# Substitutions in a minibinder against a Streptomyces FadR-family regulator

The target is a DNA-binding transcriptional regulator of the FadR family from Streptomyces.

Target sequence: MTPPPRLAPAAPEAGAAGGRDAYAGRGVHKSAVEAIARRIFDGTYEEGGTLDLPQLMAELDVSQTVLREAIKVLTAKGLLDARQKRGTFVRPRDDWNLLDADVLRWKLASGAPHDFFSDLFALRRAIEPASAALAAAHRTDEDLAALDAALAAMASYDNDPVLAVRADASFHLALLRASGNRFFSQLHRVIIPALIARDREVHAKPHDDPYPEHAAVVERIRDGDPDGAHEAMVRLLDLSMRDHP

Starting binder sequence: MEKVFLDNLQKYVDEQPEQNRDAVKAFFENVKRAVRNAGVDLSKVEVLAFHAIEDEDDNALLLGLKIKIGEWIYHPMQLPGGPMLIKRQKPKN

Here is the predicted structure of the unmutated complex.
Amino acid sequence: MTPPPRLAPAAPEAGAAGGRDAYAGRGVHKSAVEAIARRIFDGTYEEGGTLDLPQLMAELDVSQTVLREAIKVLTAKGLLDARQKRGTFVRPRDDWNLLDADVLRWKLASGAPHDFFSDLFALRRAIEPASAALAAAHRTDEDLAALDAALAAMASYDNDPVLAVRADASFHLALLRASGNRFFSQLHRVIIPALIARDREVHAKPHDDPYPEHAAVVERIRDGDPDGAHEAMVRLLDLSMRDHP
Amino acid sequence: MEKVFLDNLQKYVDEQPEQNRDAVKAFFENVKRAVRNAGVDLSKVEVLAFHAIEDEDDNALLLGLKIKIGEWIYHPMQLPGGPMLIKRQKPKN
Repeated sequence: MTPPPRLAPAAPEAGAAGGRDAYAGRGVHKSAVEAIARRIFDGTYEEGGTLDLPQLMAELDVSQTVLREAIKVLTAKGLLDARQKRGTFVRPRDDWNLLDADVLRWKLASGAPHDFFSDLFALRRAIEPASAALAAAHRTDEDLAALDAALAAMASYDNDPVLAVRADASFHLALLRASGNRFFSQLHRVIIPALIARDREVHAKPHDDPYPEHAAVVERIRDGDPDGAHEAMVRLLDLSMRDHP
Repeated sequence: MEKVFLDNLQKYVDEQPEQNRDAVKAFFENVKRAVRNAGVDLSKVEVLAFHAIEDEDDNALLLGLKIKIGEWIYHPMQLPGGPMLIKRQKPKN
């Protein structure tokens, strides 16, 4: 038996673009928004740094009106501000609206740091066990069917890591929705995309079978056991963090 | 055959929404480069599956390819604009 070839990612070519922002360039101010955001998140524009608007107009080949609209969008998301005599500048990172869908997407694409995912885990540990307890008390047959479908996908992904990520994302989405709480359910807009981004690294490496801990949560929800569901979800999350620091 | 491999990849690109096609093309170029850098002729690569996974609001896109080279299965995967990771799967038999 010949040794298996070792595939490794090639070093990136200089100047290669690979992000979705380059591919979404159909709205003129939308492509300007994406270009400026990329420069903020890759560090080309530093916190507190002032944007050179005439230079940007020239580089992006856009009108003053289009650039102004792009700046309005980024200002509404907490990334930019404009002050008399200071011009347009990048706001401190603590002001960036990480709950905004575009901001989250840009953050994840730039390679979110470890402390971002530590903050996400703290959010999940506060919310997801409570969601499981609520689900045990208030779930519908539709809620259970969605959880069971996610479990079935976990049992059948055949070591395909992308299918494993999909199955896990589907489980946690179904869990949040089964809570019956409108605010908990809407946290899927933050939690699920961040899980997809984190879990590709998890499933690229050897890891324990996730099915038993997920099945335990569903079993407690099916039994109508809120305290048991809460405990099972805490155990699932704590095991996940221990195996994937 | 290399043509079969490339035709399969082109089919997957054509099946994607327009907004994702350039990201999928870039991912496939990264995979082809990794295969060639390992000294493997593309004609020896069998494409078994392609997956594009998005959350409901299209805020994260994860691309994955399942390929077979000899007896081994490889799972390159990538968030567009981020680094590509490759899982190797030992065959069952």

All structures and effects on binding described here are computed predictions, not measurements.

## A38V + E56Q + G64K

The predicted consequence of A38V + E56Q + G64K is greatly weakened binding. The mutant has no reliable pose, so only the old contacts offer clues. Binder Glu56 forms a salt bridge with target Arg177, which neutral glutamine cannot keep. Binder Ala38 grazes target Pro5, Arg6 and Leu7, and binder Gly64 lies near target Val162, where lysine may be too large. The starting design remains the baseline.

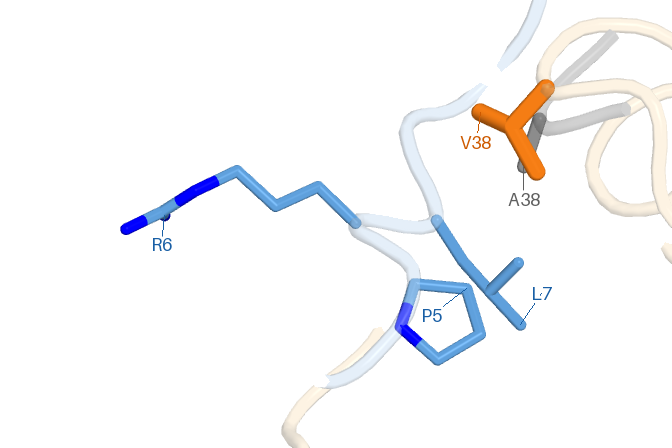
A38V is overlaid on the earlier pose near Pro5, Arg6 and Leu7, with the old side chain gray, the new one orange and target residues blue. Here and below, any dashes link polar atoms that lie close in one sampled model; the description keeps to bonds found in a majority of the models.

## V35A + D55F + L79K

Mutant V35A + D55F + L79K shows sharply diminished predicted binding, and its placement is uncertain. In the baseline, binder Val35 brushes target Leu7, Asp55 rests on target Pro193, and Leu79 lies against target Ala197 and Arg200. Lysine at 79 would put a positive charge beside that arginine, a plausible but unisolated cause. None of the substitutions is kept.

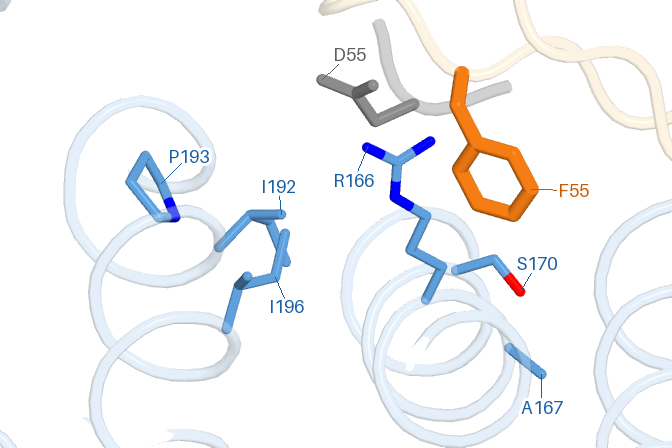
D55F is shown with target Arg166, Ile192, Pro193 and Ile196.

## R33K + N37K + H75F + K92S

The computed effect of R33K + N37K + H75F + K92S on binding is strongly negative. No dependable pose emerges. In the baseline, binder Arg33 pairs with target Glu13, Asn37 skims target Ala10, His75 sits against target Asp160 and Pro161, and Lys92 has no regular partner. These contacts do not identify the cause, and the baseline stands.

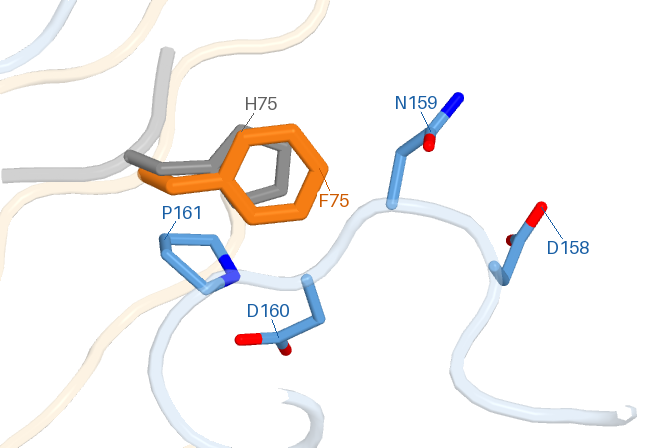
H75F is shown with target Asp158, Asn159, Asp160 and Pro161.

## Q19F + H75F + M84D

The predicted consequence of Q19F + H75F + M84D is strengthened binding. In the binder's second helix, Gln19 only grazes target Arg20 and Tyr23, whereas Phe19 rests on target Lys30, whose aliphatic stem can accommodate a ring. Binder Phe75 keeps the histidine's contacts with target Asp160 and Pro161, so H75F alone is unlikely to explain the previous loss. At binder position 84, methionine's packing on target Pro9 gives way to aspartate's faint contact with Ala10.

The binder also shifts. Its Ala52 backbone gains a hydrogen bond to target Arg166, Glu56 a salt bridge to target Arg189, and Asn59 a hydrogen bond to target Lys30, while the loop at 55–57 loses some packing. The three substitutions share the credit and enter the baseline.

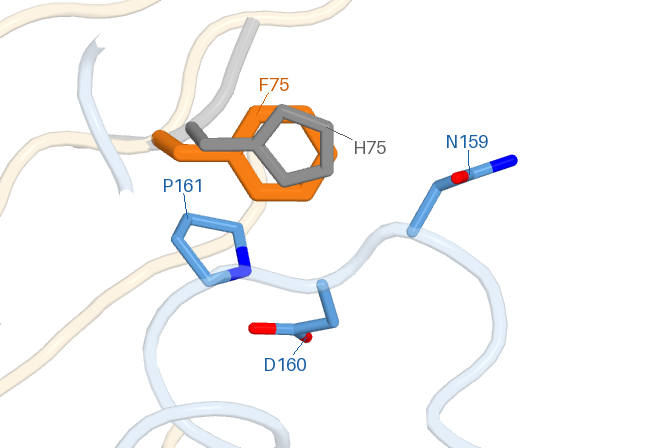
H75F is shown with target Asn159, Asp160 and Pro161.

## I53L + K66H + I67Y + P80V

For mutant I53L + K66H + I67Y + P80V, predicted binding is greatly diminished, with no credible pose. Binder Ile53, in the first strand, lies on target Val162, Val165 and Arg166. Leucine is equally hydrophobic but branches differently and may fit less well. The other three positions touch the target only lightly. The baseline is unchanged.

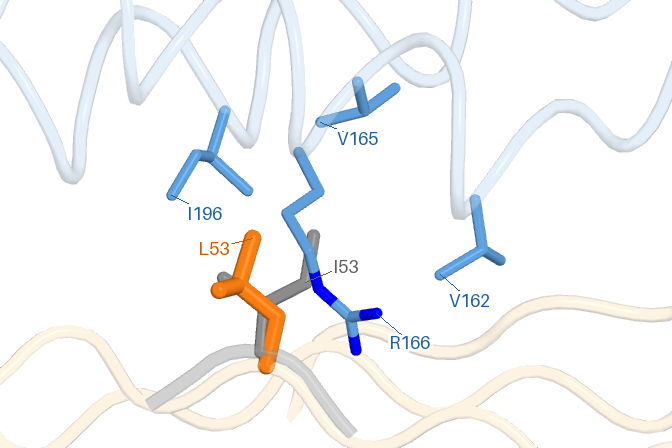
I53L is overlaid on the earlier pose with target Val162, Val165, Arg166 and Ile196.

## A26L + I53D + L62I + L79A

The effect of A26L + I53D + L62I + L79A on modelled binding is negative. Binder Asp53 makes a salt bridge with target Arg166 but gives up isoleucine's packing on the target valines. Binder Ile62 keeps target Val165 and Ile196 and adds Arg166, but loses Val162 and Arg200. Binder Ala79 hydrogen-bonds to target Arg200 through its backbone, without leucine's packing, and Leu26 stays marginal.

The pose shifts, breaking the hydrogen bonds from binder His51 to target Asp160 and from binder Ala52 to target Arg166. The new polar contacts apparently fail to repay these losses, and the mutant is set aside.

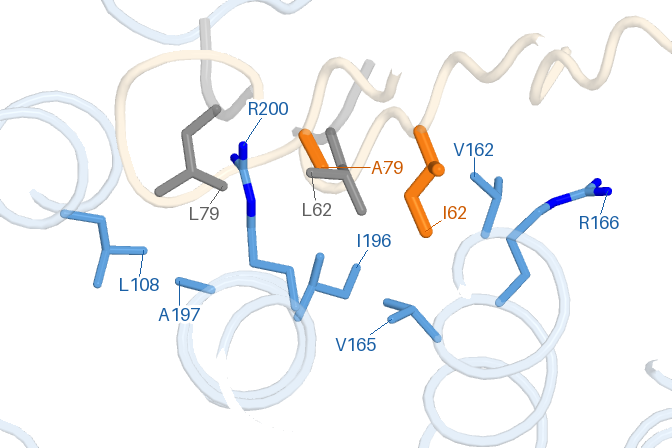
L62I and L79A are shown with target Val162, Val165, Ile196, Ala197 and Arg200.

## D22E + E56D + I86L

The computed consequence of D22E + E56D + I86L is stronger binding. In the binder's fourth strand, Ile86 has no consistent partner, but Leu86 reaches target Arg200 and Glu201, probably lying along their nonpolar stems. The shorter binder Asp56 keeps a hydrogen bond to target His188 and a salt bridge to Arg189, while releasing Arg177. Binder Glu22 loses the aspartate's contact with target Gly18, and binder Asn59 gains a hydrogen bond to target Asp102. The added packing may drive the gain, though nothing isolates it. This mutant becomes the baseline.

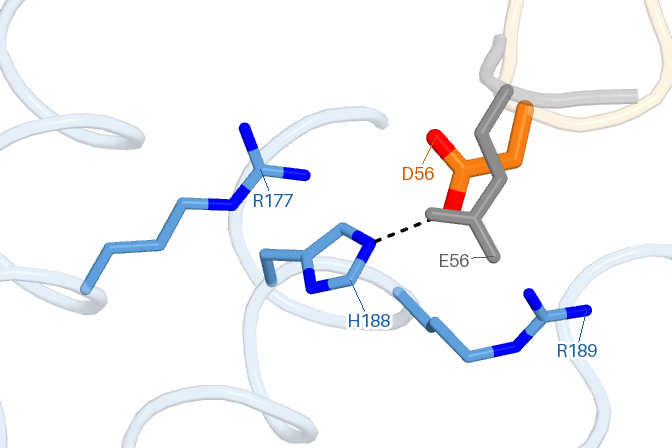
E56D is shown with target Arg177, His188 and Arg189.

## F27Q + W72Y + P76A

Mutant F27Q + W72Y + P76A has diminished predicted binding. None of these binder positions holds a lasting target contact before or after, so direct contacts do not explain the result. The pose moves nonetheless: binder Phe75 leaves target Asn159, and binder Leu85 meets target Arg200. A change in the binder's internal packing is one possibility. The baseline is retained.

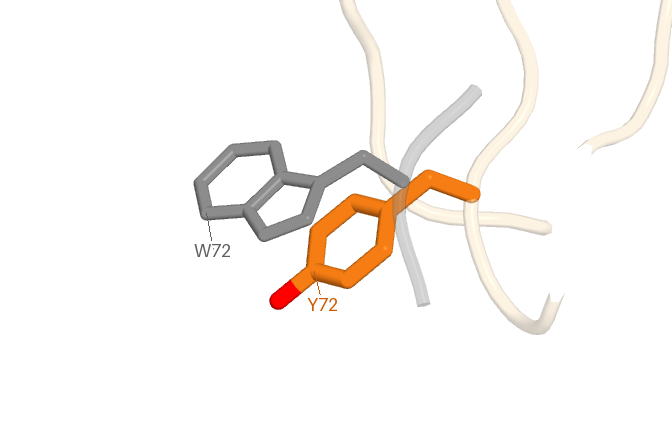
W72Y is shown, with no target residue close enough to draw.

## H51R + A52G + L62Q

The predicted effect of H51R + A52G + L62Q on binding is severely negative. The mutant cannot be placed with confidence. In the baseline, binder His51 hydrogen-bonds to target Asp160, the Ala52 backbone to target Arg166, and Leu62 covers target Val162, Val165, Ile196 and Arg200. Arginine may overshoot the histidine's site, glycine may loosen the strand, and glutamine would bring a polar amide onto a largely hydrophobic patch. All three are discarded.

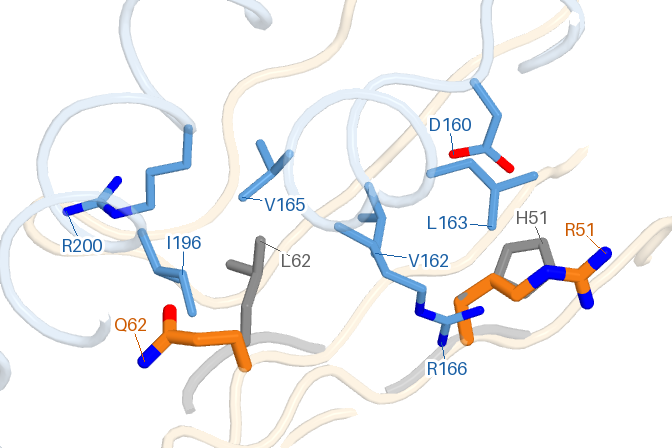
H51R and L62Q are overlaid on the earlier pose with target Asp160, Val162, Val165 and Ile196.

## E22D + L79I + G81E

The predicted consequence of E22D + L79I + G81E is much weaker binding. Binder Ile79 keeps target Ala197 and Arg200 but loses leucine's contact with Ala109. Binder Glu81 comes near target Glu34, possibly a repulsive pairing, where glycine grazed Arg38. Position 22 stays out of steady contact. The binder shifts, separating its Phe19, Asn59 and Leu61 from target Lys30, Asp102 and Arg105, respectively. The baseline stays.

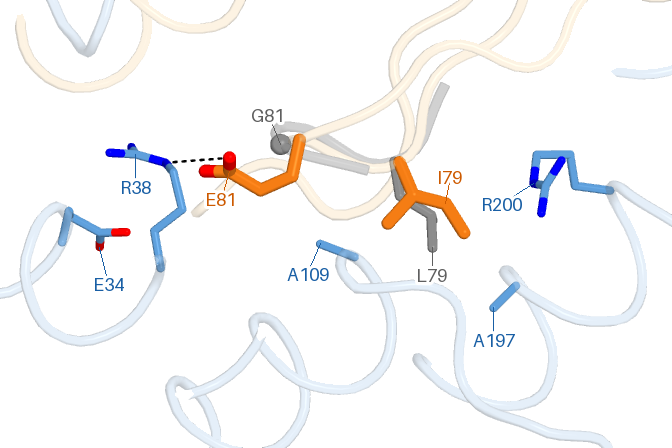
L79I and G81E are shown with target Glu34, Arg38, Ala109, Ala197 and Arg200, with the old binder overlaid on the new pose.

## P76A + P80A + G82S + P83Q

In mutant P76A + P80A + G82S + P83Q, predicted binding is enhanced. Binder Ser82 settles against target Ala109, which glycine only brushed, and binder Asp84 gains a salt bridge to target Arg200. Binder Ala80 loses the proline's backbone hydrogen bond to target Arg38, binder Leu61 leaves target Ile196, and neither Ala76 nor Gln83 engages the target steadily.

Replacing the prolines may let this loop adopt a better-fitting shape. P76A has now appeared in both a loss and a gain, so its own contribution is unclear. All four substitutions are carried forward.

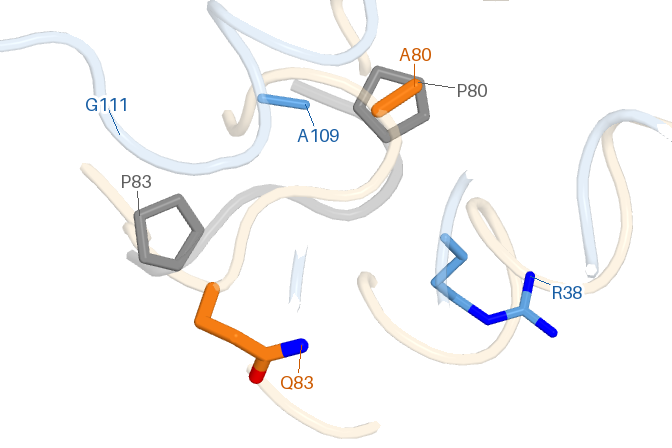
P83Q and P80A are shown with target Arg38, Ala109 and Gly111.

## K11V + A52Y + F75L + A80M

The effect of K11V + A52Y + F75L + A80M on computed binding is strongly negative, leaving no trustworthy pose. Tyrosine adds bulk at binder position 52, whose backbone bonds to target Arg166. Leucine at 75 removes the flat ring that both histidine and phenylalanine present to target Asp160 and Pro161. Methionine at 80 might crowd target Ala109, while binder Lys11 has no stable contact to lose. The baseline holds.

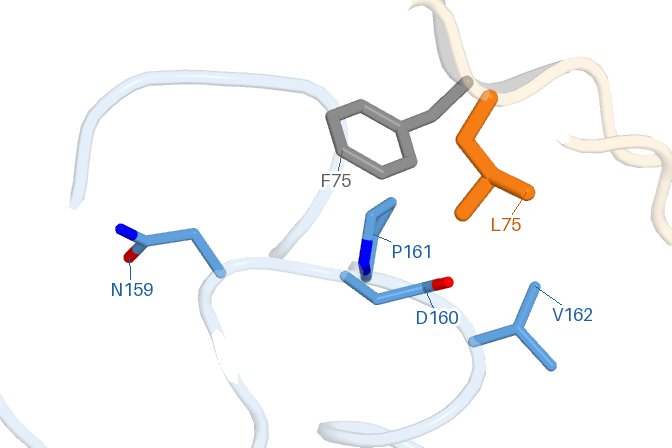
F75L is overlaid on the earlier pose with target Asn159, Asp160, Pro161 and Val162.

## E15S + D55E + A80Y

The modelled consequence of E15S + D55E + A80Y is greatly weakened binding. The mutant's position is unresolved. Binder Asp55 pairs with target Arg105 while lying close to the like-charged Asp102, so a longer side chain could upset the balance. Tyrosine at binder position 80 may be too large beside target Ala109. Binder Glu15 has no steady partner. The substitutions are dropped.

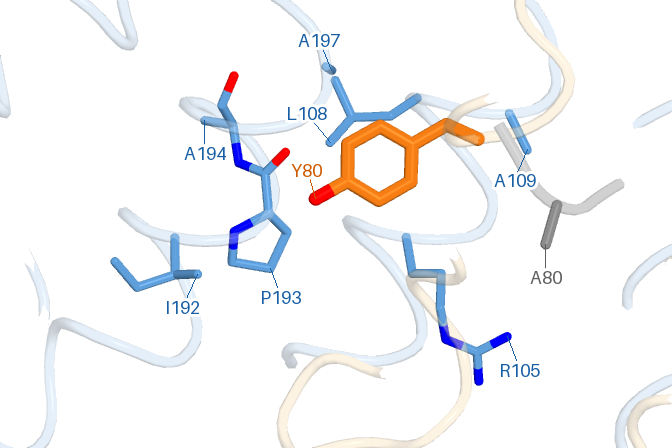
A80Y is overlaid on the earlier pose with target Arg105, Leu108, Ala109 and Pro193.

## D57Y + S82G + R88N

Mutant D57Y + S82G + R88N has far lower predicted binding and no convincing pose. Binder Arg88 hydrogen-bonds to the backbone of target Asn159 and His203 and rests on Ala204, a span probably beyond asparagine. S82G removes the side chain touching target Ala109, although earlier baselines tolerate glycine there. Binder Asp57 only skims target Lys30. The baseline is kept.

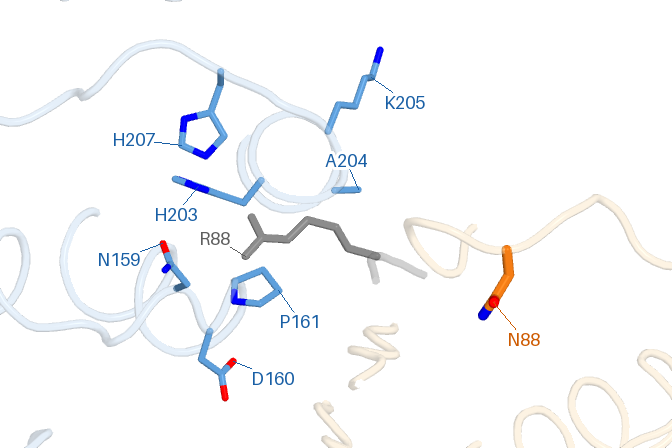
R88N is overlaid on the earlier pose with target Asn159, His203 and Ala204.

## E22Q + L63I + S82R

The predicted effect of E22Q + L63I + S82R on binding is sharply negative, again without a reliable pose. Binder Glu22 and Leu63 make only glancing contact with target Arg38 and Val162, respectively. Arginine may not fit where binder Ser82 meets target Ala109, but the cause remains uncertain. The baseline does not change.

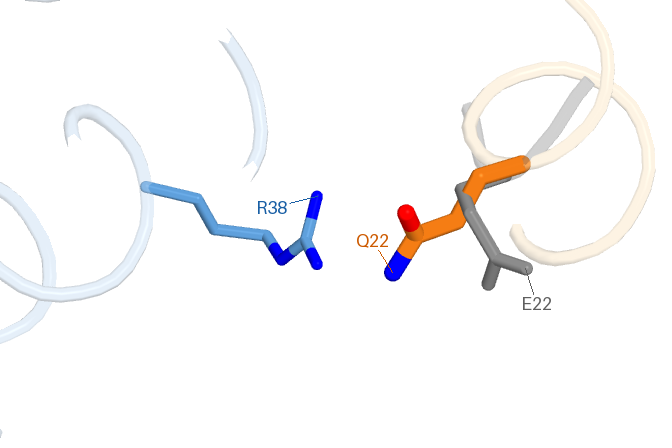
E22Q is overlaid on the earlier pose with target Arg38.

## The resulting design

The best design carries Q19F + D22E + E56D + H75F + P76A + P80A + G82S + P83Q + M84D + I86L. Its predicted binding is far better than that of the starting design, and its interface is modelled with confidence.

Final binder sequence: MEKVFLDNLQKYVDEQPEFNREAVKAFFENVKRAVRNAGVDLSKVEVLAFHAIEDDDDNALLLGLKIKIGEWIYFAMQLAGSQDLLKRQKPKN

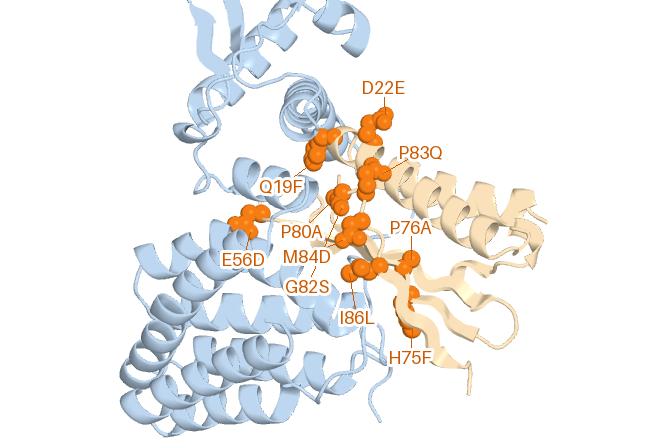
The whole final complex has the target in pale blue, the binder in pale orange and the side chains that differ from the start as orange spheres.

## What this target wants from a binder

Because every mutant combines substitutions, preferences at single positions are inferences. The predictions favor a hydrophobic strand surface, with binder Ile53, Leu62, Met77, Leu79 and Leu86 covering target Val162, Val165, Ile196, Ala197, Ala204 and the stem of Arg200. They also favor rings at binder position 75, against target Pro161, and at 19, against target Tyr23 and Lys30.

Around this core, the favored polar contacts join binder His51 to target Asp160, the Ala52 backbone to Arg166, Asp55 to Arg105, Asp56 to His188, Asn59 to Lys30 and Asp102, and Asp84 to Arg200. Binder Arg88 supplies the long reach to the target backbone at Asn159 and His203. Small residues suit binder positions 80 and 82, beside target Ala109.

The predictions argue against polar or charged replacements at binder positions 53, 62 and 79, and against added bulk at 52, 55 and 80–82. Even exchanging leucine and isoleucine at 53, 62 or 79 occurs only in mutants predicted to bind worse, so side-chain shape may matter as much as hydrophobicity.